# Side-chain swaps in a minibinder against TraO

The target is the conjugal transfer protein TraO from Cytophagales.

Target sequence: MGQIHQPGQRFIEAGTGLLESGQVRKTANAGYWFRVSLGKYGKKEGVYGIGLLMQRKYYQPVEELLAVNQYFLEGTFAPKSFATADRLFYLNPVAGVLIGYEGIHSGKAFSTDSAAVNPNRFLVGFTGGLAGEWNMTSKTAFILFARATYLPSSAIERFHFQYGIGIRFNYFKD

Starting minibinder: SEEEEEEVAELEEEYEELEAAAEDEDEDEAEIFFRLLIVLGRAGLYSDESGGLIIRKISLMIRLILN

Co-folded model of the target and the binder:
């Protein structure tokens, strides 16, 4: 049985949640995200990982609903973890970089005007936030996420928030 | 732009240093990973950077995790 946050220990993690958009009126527009990540616990309590993130945002500038799909590779680093004495709960500040792609589509399959107006583009982004970690067993943790993300190259919006939940499975390669 | 070319050259130099550091077992892998994150973010802001450099950075990040 391995210990929690032991150096060299690895993990796989999956998470999902909601997006809050800065450009969108609050009444109609929900976004969601899904991420799968691989990570490792470092020698000096740093935690780092790489993941694939999918986000779907809805944006309603007039009456027509537009769907924005974003796909990222995300690299993350948690420089320091704050743990309770029994090490069942951690609070992990997280920073990361995203590279990816966004596509904008009409919510209707037969609309051609929306696709022509908003060409697909590459994105670079930066994210920061907190992850609450509850180590239910030595191998399994429940995660709560709160993040702010800045996408300077996005055509639609440059700043948004992410929140959600996840589950992490820890293991050793042996 | 000449400023962009200088920045890309600096990023390439830093990447080479990090790649060499990754081979040294005395180096802190988490710190190398973090510095790679910074380099990757800067590189993504320049449209002129070759895909090969981005691929190398991603490959190294994965190697640090799977090592």
């Amino acid at each position: 049985m391995g210990q929690i946050h032991q150096p060299g220990q690895r993990f796989i993690e999956a998470g999902t949640g909601l997006l809050e958009s800065g450009q969108v009126r609050k009444t109609a527009n929900a976004g969601y995200w899904f991420r799968v990540s691989l990570g490792k616990y470092g020698k000096k309590e740093g935690v780092y990982g790489i993941g694939l993130l999918m986000q779907r945002k809805y944006y309603q500038p007039v009456e027509e609903l537009l769907a924005v799909n974003q796909y990222f590779l995300e690299g993350t680093f948690a420089p320091k973890s704050f743990a309770t004495a029994d090490r069942l709960f951690y609070l992990n500040p997280v920073a990361g970089v995203l590279i990816g792609y966004e596509g904008i589509h009409s919510g209707k399959a037969f609309s051609t005007d929306s696709a022509a107006v908003n060409p697909n583009r590459f994105l670079v982004g930066f994210t920061g936030g907190l992850a609450g970690e509850w180590n239910m067993t030595s191998k399994t943790a429940f995660i709560l996420f709160a993040r702010a993300t800045y996408l300077p190259s996005s055509a639609i919006e440059r700043f948004h928030f992410q929140y959600g939940i996840g589950i992490r499975f820890n293991y050793f390669k042996d | 732009s000449e400023e962009e070319e200088e920045e890309v050259a600096e990023l390439e130099e830093e990447y080479e240093e990090l790649e060499a550091a990754a081979e040294d077992e005395d180096e802190d892998e988490a710190e190398i990973f973090f510095r790679l994150l910074i380099v990757l973010g800067r590189a993504g802001l320049y449209s002129d950077e070759s895909g090969g450099l981005i691929i190398r950075k991603i490959s190294l990040m994965i190697r640090l995790i799977l090592n």

All structures and outcomes described here are computed, and none has been measured by experiment.

## Gly44Phe and Leu66Ser

With Gly44Phe and Leu66Ser, the predicted affinity of the binder for the target falls below that of the starting design, which remains the running best. Binder Gly44, in helix 2, only grazes target Val124, while Leu66, in helix 3, hydrogen-bonds through its backbone to target Arg10. The variant cannot be placed reliably on the target. Serine keeps the same backbone atoms, so crowding by the new phenyl ring is a plausible cause, although the swaps are not separated.

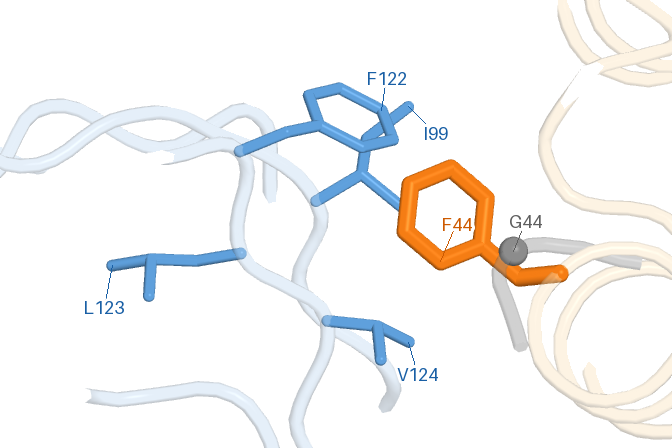
Gly44Phe near target Ile99, Phe122, Leu123 and Val124, with the old side chain gray, the new one orange and target residues blue. Throughout, dashed lines are the polar contacts of just the one model drawn; the discussion ignores those that don't recur across predictions.

## Ile62Glu and Ile65Tyr

Ile62Glu and Ile65Tyr likely make a poorer binder than the running best. Both positions lie in helix 3. Ile62 rests against target Ile50, and Ile65 nestles among target Leu38, Gly39, Tyr48, Gly49 and Ile50 while its backbone bonds to Arg10. No dependable complex emerges after the swaps. A carboxylate is costly to bury against isoleucine, and tyrosine may be too long for the site Ile65 fills.

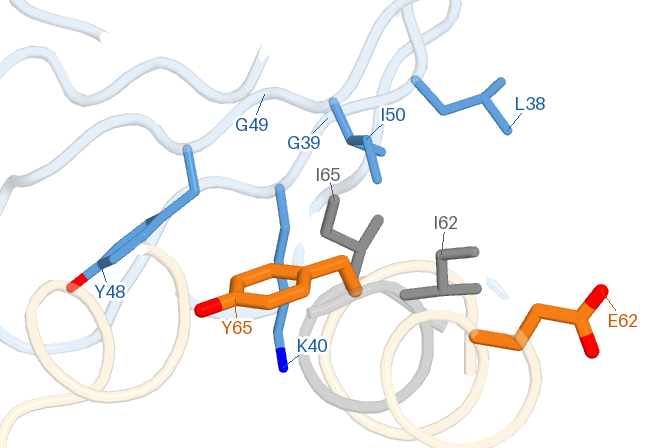
Ile65Tyr and Ile62Glu beside target Leu38, Gly39, Lys40, Tyr48, Gly49 and Ile50.

## Phe33Leu, Leu37Met and Leu64Ser

Binding after Phe33Leu, Leu37Met and Leu64Ser is predicted to be weaker. In helix 2, Phe33 lies over target Tyr48 and Gly49, and Leu37 covers target Gly75, Thr76 and Val97. The backbone of Leu64, in helix 3, bonds to target Lys40. The variant's position is uncertain, so its contacts cannot be read. Glycines in a strand leave flat, open patches, which a smaller leucine or a more flexible methionine may cover less well.

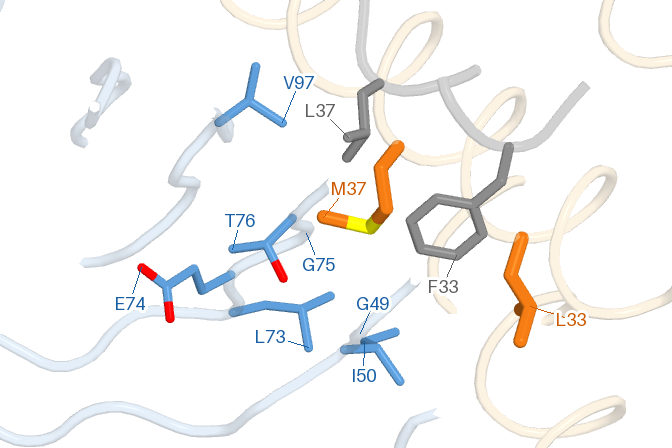
Leu37Met and Phe33Leu with target Gly49, Ile50, Leu73, Glu74, Gly75, Thr76 and Val97.

## Leu40Ala and Leu64Lys

In the variant carrying Leu40Ala and Leu64Lys, the binder's modelled hold on the target is weaker. Leu40 of helix 2 leans on target Ile99, which alanine would probably be too short to reach. Lysine at 64 brings a positive charge to a position whose backbone bonds to target Lys40. Either could contribute, but the model settles on no clear arrangement.

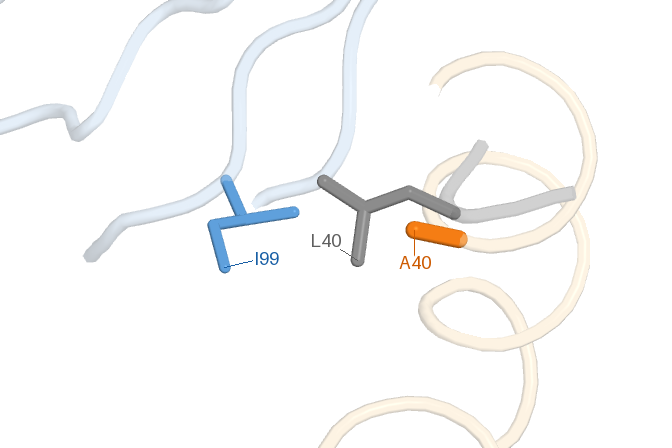
Leu40Ala next to target Ile99.

## Glu29Tyr, Ile62Met and Leu64Ile

Per the model, Glu29Tyr, Ile62Met and Leu64Ile probably lower affinity for the target. Glu29, in helix 2, forms a salt bridge with target Lys40 and a hydrogen bond with target Tyr48. Tyrosine cannot supply that charge pairing. The other swaps stay hydrophobic but reshape helix 3 where it meets target Ile50 and Lys40. With no trustworthy placement for the variant, the salt bridge is only a suspect.

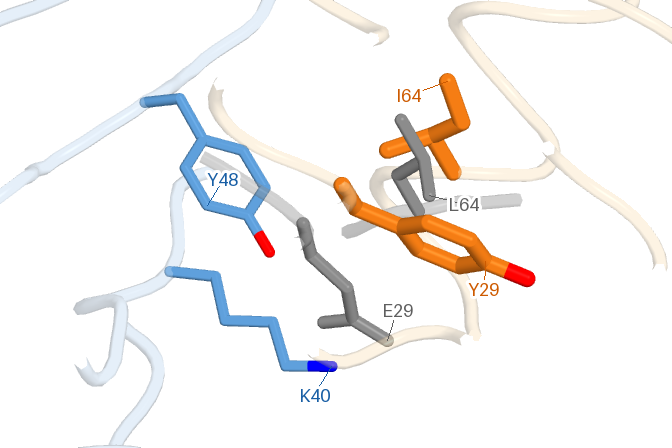
Leu64Ile and Glu29Tyr near target Lys40 and Tyr48.

## Asp28Trp and Ala30Val

With Asp28Trp and Ala30Val, predicted affinity falls. Asp28, in the loop before helix 2, brushes target Lys44, and Ala30 sits against target Tyr48. How the variant would dock is unresolved. It gives up a negative charge beside a lysine and adds a branched side chain that suits helices less well than alanine, and either might matter.

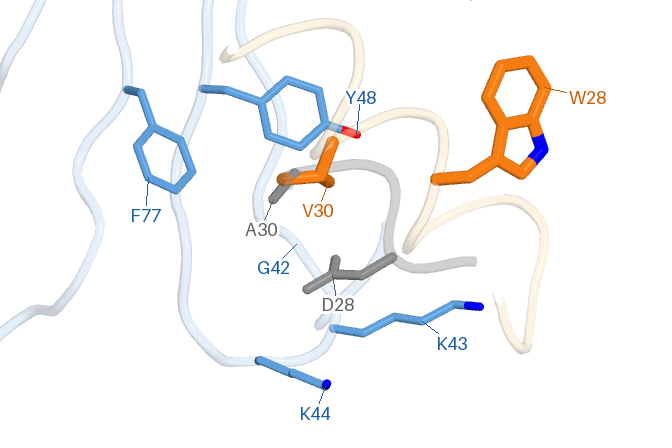
Ala30Val and Asp28Trp, overlaid on the earlier design's pose, with target Gly42, Lys43, Lys44, Tyr48 and Phe77.

## Glu27Ala, Ser47Ala and Gly52Pro

Glu27Ala, Ser47Ala and Gly52Pro likely make a far better binder, and this variant becomes the running best. Loop position 27 only skims target Lys43 before and after, and positions 47 and 52, in helix 3, have no lasting contact with the target.

The differences appear elsewhere. Binder Ala30 gains packing against target Gly46, and Leu45 against target Phe126. The backbone bond of Leu64 moves from target Lys40 to Tyr48, and Asn67 loses its bond to target Arg10. Alanine favors helix and proline restricts the backbone, so the swaps may help the binder hold a suitable shape, though none can be credited alone.

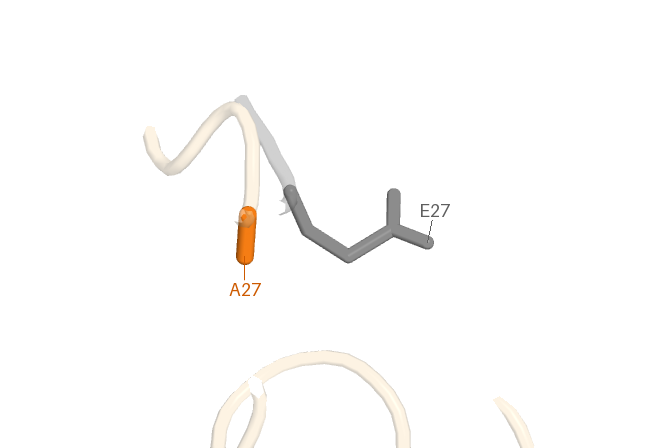
Glu27Ala, with no target residue close enough to be drawn.

## Glu4Asp and Gly51Ser

Binding after Glu4Asp and Gly51Ser is predicted to be about the same, and neither swap is kept from this variant. Position 4 in helix 1 and position 51 in helix 3 make no consistent target contact with either side chain, which fits the apparent tolerance of these modest changes.

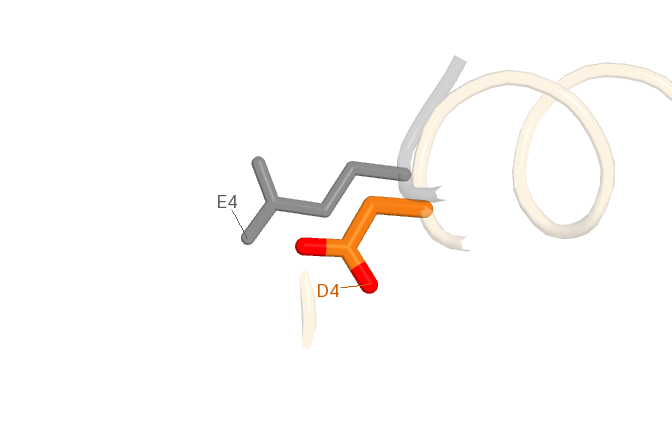
Glu4Asp, with no target residue within drawing range.

## Leu45Phe and Glu49Arg

In the variant with Leu45Phe and Glu49Arg, the binder's hold on the target is expected to be weaker. Leu45, in helix 2, meets target Phe126, and phenylalanine extends that packing to Val124 and Pro152. Binder Ala47 also reaches target Phe122, and Asn67 regains its bond to target Arg10. Position 49, in helix 3, stays clear of the target despite its reversed charge. These contacts do not explain the decline, and they show that a broader interface need not be predicted to bind better.

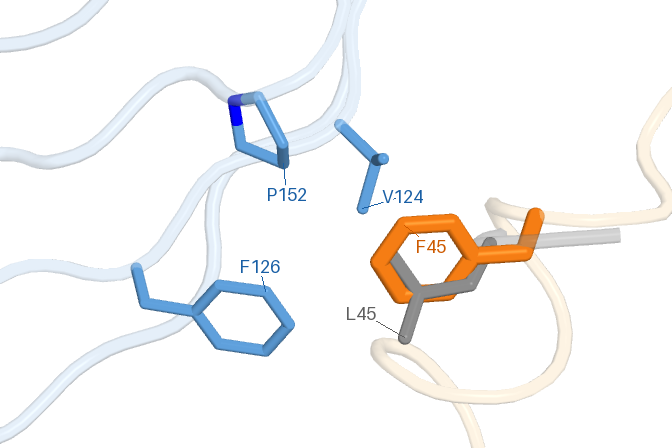
Leu45Phe with target Val124, Phe126 and Pro152.

## Glu25Lys, Gly44Lys and Ile58Tyr

Per the model, Glu25Lys, Gly44Lys and Ile58Tyr probably lower affinity greatly. The backbone of loop residue Glu25 bonds to target Lys43, Gly44 lies lightly against target Phe122 and Val124, and Ile58 in helix 3 packs against target Leu73. The variant finds no convincing seat. Lysine at 25 could repel the target's lysine-rich loop, and tyrosine could overfill the space at 58. Lysine at 44, like phenylalanine earlier, adds bulk where there may be little room.

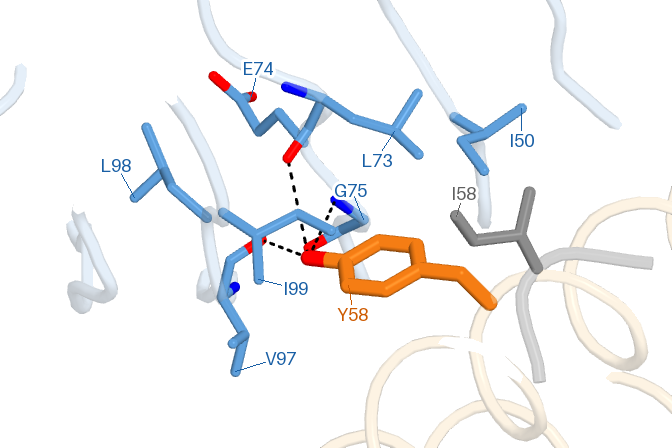
Ile58Tyr among target Ile50, Leu73, Glu74, Gly75, Val97, Leu98 and Ile99.

## Phe34Tyr, Leu64Met and Leu66Tyr

With Phe34Tyr, Leu64Met and Leu66Tyr, predicted affinity falls sharply. Each position keeps its contact: 34, in helix 2, with target Phe77, and the backbones of 64 and 66 with target Tyr48 and Arg10, respectively. Binder Asp28, Glu29 and Ala30 gain packing against target Lys44, Tyr48 and Phe77, in that order, while Ile62 loses target Ile50. This may reflect a shift at the expense of helix 3, but the contacts hardly account for so large a drop.

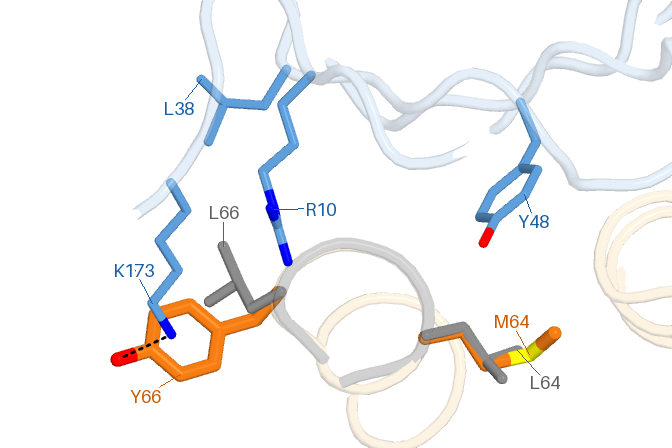
Leu66Tyr and Leu64Met near target Arg10, Leu38, Tyr48 and Lys173.

## Glu25Tyr and Ile58Met

Glu25Tyr and Ile58Met likely make a far poorer binder than the running best. The positions again are those meeting target Lys43 and Leu73, and again no reliable complex results. Tyrosine is uncharged, so repulsion cannot be the common explanation at 25. Loss of the acid near the target's lysines would fit both variants, as would loss of isoleucine's compact shape at 58.

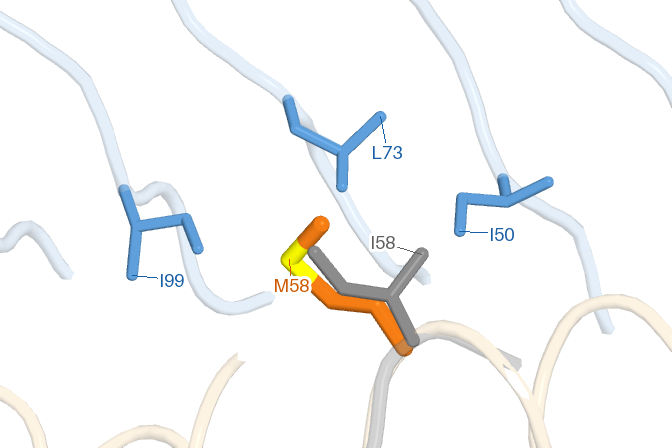
Ile58Met with target Ile50, Leu73 and Ile99.

## Ile62Val and Asn67Phe

Binding after Ile62Val and Asn67Phe is predicted to be much weaker. Valine, one carbon shorter, keeps only a glancing contact with target Ile50. The terminal Asn67 bonds through its backbone to target Lys40, whereas phenylalanine loses that bond and merely brushes target Arg10, Lys40 and Lys173. Both a hydrophobic and a polar attachment loosen, and their shares are unknown.

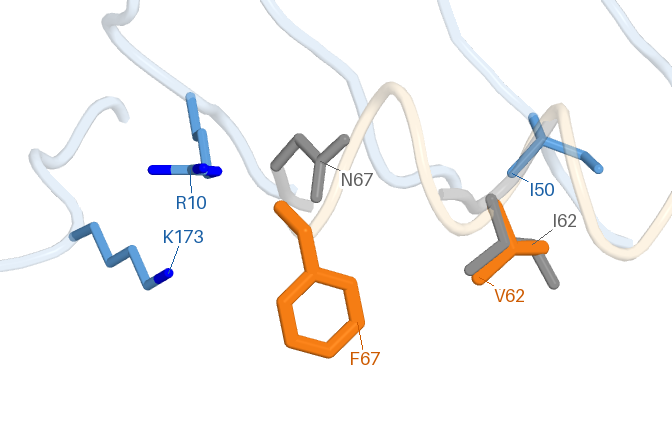
Asn67Phe and Ile62Val beside target Arg10, Ile50 and Lys173.

## Glu25Ile, Phe34Tyr and Ile62Val

In the variant combining Glu25Ile, Phe34Tyr and Ile62Val, the binder's modelled hold is far weaker. These positions normally meet target Lys43, Phe77 and Ile50, but here the docking is too uncertain to interpret. The swaps remove an acid near lysines, add a hydroxyl to an aromatic contact and shorten a packing side chain. All three positions have been altered in other declining variants, though never alone.

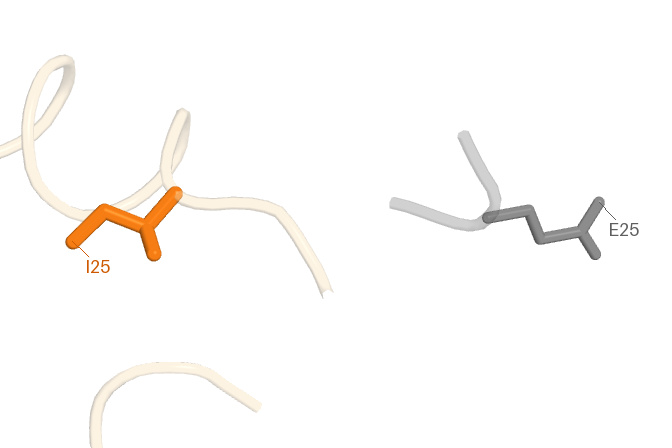
Glu25Ile, superposed on the earlier design's pose, with no target residue near enough to show.

## Phe33Asn, Gly41Leu and Ile65Tyr

Per the model, Phe33Asn, Gly41Leu and Ile65Tyr probably lower affinity by a wide margin. Asparagine removes the ring covering target Tyr48 and Gly49, and tyrosine again replaces the isoleucine fitted between target Leu38 and Ile50. Gly41, in helix 2, just reaches target Val97, Val124 and Phe126, so leucine there might prop the helix away from the strands. The variant has no well-defined placement against which to check these inferences.

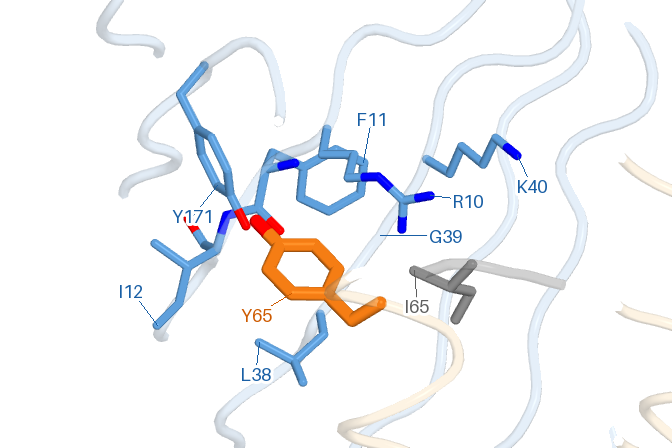
Ile65Tyr with target Arg10, Phe11, Ile12, Leu38, Gly39, Lys40 and Tyr171.

## Gly51Ser and Lys57Val

With Gly51Ser and Lys57Val, predicted affinity rises substantially, and both swaps enter the running best. Neither helix 3 position holds a contact with the target before or after. Elsewhere, binder Leu37 gains target Phe77 and Ala47 gains target Phe122, while Met61 eases off target Ile50 and Leu64 loses its bond to target Tyr48.

Gly51Ser made little difference alongside Glu4Asp, which points toward Lys57Val or the combination without proving either. The effect is presumably indirect, perhaps through how the helices sit together.

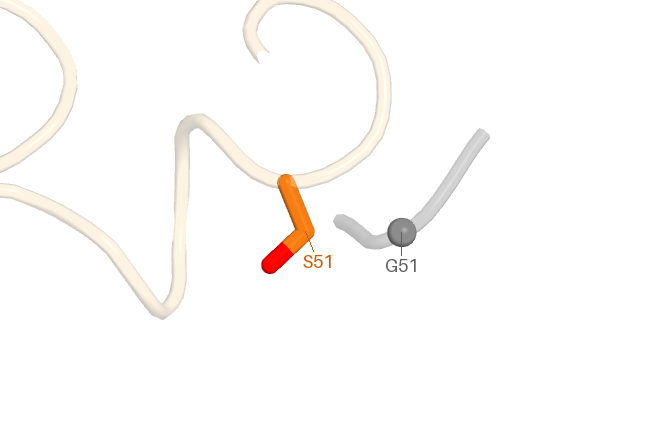
Gly51Ser, with the earlier binder overlaid on the new pose and no target residue close enough to be drawn.

## Met61Asp, Leu66Lys and Asn67Ile

Met61Asp, Leu66Lys and Asn67Ile likely make a far poorer binder than the running best. Aspartate at 61, in helix 3, gives up methionine's light contact with target Ile50 and Gly75. Lys66 keeps the backbone bond to target Arg10 but puts a positive charge near target Lys40. Ile67 trades backbone bonds to target Arg10 and Lys40 for one to Lys173 and packing against Leu38. Binder Leu37 also loses target Phe77 and Val97, and Ile65 loses target Leu38. Repulsion and loosened central packing are both plausible causes.

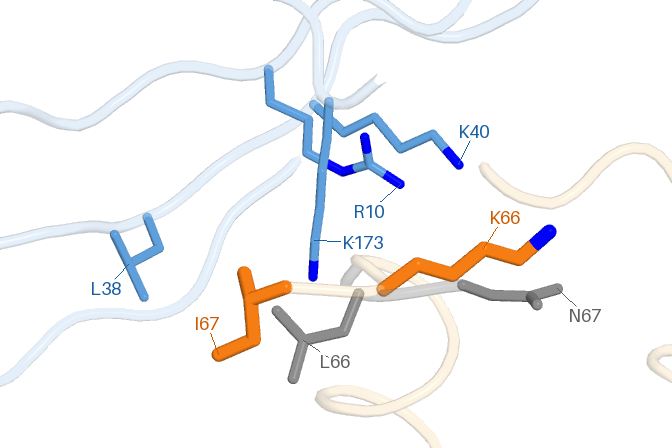
Asn67Ile and Leu66Lys, with the earlier binder overlaid on the new pose, near target Arg10, Leu38, Lys40 and Lys173.

## Ala27Gln and Asp28Tyr

Binding after Ala27Gln and Asp28Tyr is predicted to be much weaker. Glutamine skims target Lys43 as alanine does, while tyrosine loses aspartate's slight contact with target Lys44. Binder Ala30 loses target Gly46, and Met61 regains target Ile50. As with Asp28Trp, an aromatic ring replaces an acid beside a basic loop, which may matter, but these small contact changes explain little of the drop.

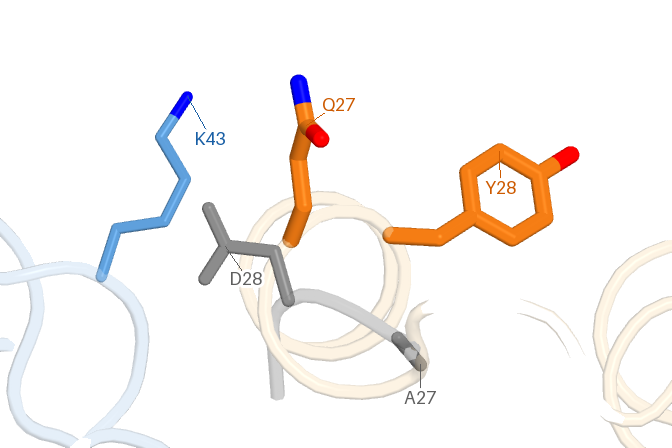
Ala27Gln and Asp28Tyr, with the earlier binder overlaid on the new pose, near target Lys43.

## What TraO asks of a binder

The best design overall carries Glu27Ala, Ser47Ala, Gly51Ser, Gly52Pro and Lys57Val. It is predicted to bind far better than the starting design, and its interface is modelled with confidence.

Final minibinder: SEEEEEEVAELEEEYEELEAAAEDEDADEAEIFFRLLIVLGRAGLYADESSPLIIRVISLMIRLILN

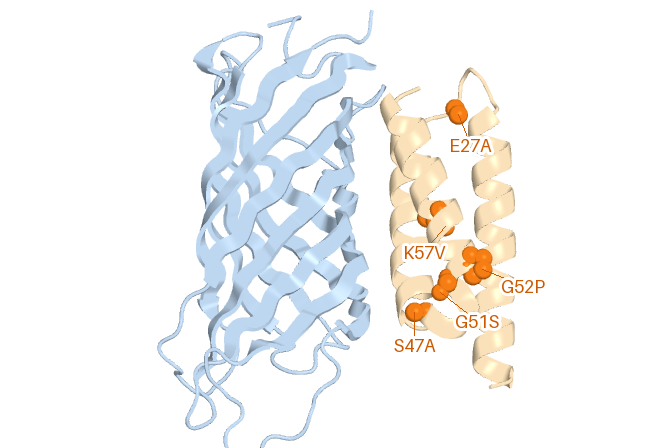
The whole final complex, with the target pale blue, the binder pale orange and side chains that differ from the start as orange spheres.

The predictions favor a closely fitted hydrophobic face laid across the target's strands. In binder helix 2, this means aromatic Phe33 over target Tyr48 and Gly49, Phe34 against target Phe77, Leu37 over target Gly75 to Phe77 and Val97, and Leu40 against target Val97 and Ile99. In helix 3, branched isoleucines at 58, 62 and 65 cover target Leu73, Ile50 and the patch around Gly39. Small residues appear to suit the close approaches at binder positions 30, 41, 44 and 47.

At the basic rim, the predictions favor keeping binder Glu29 paired with target Lys40 and Tyr48, and the acids at binder positions 25 and 28 near target Lys43 and Lys44. They also favor a C-terminus whose backbone can bond to target Arg10 and Lys40.

Because swaps always came in groups, these preferences are inferred. The predictions argue against bulk at binder Gly41 and Gly44, resized or polar side chains on the hydrophobic face, and positive charge near the target's lysines. Both predicted gains come from positions that had little or no target contact, so the favored approach is to preserve the contact face and adjust the residues that support it.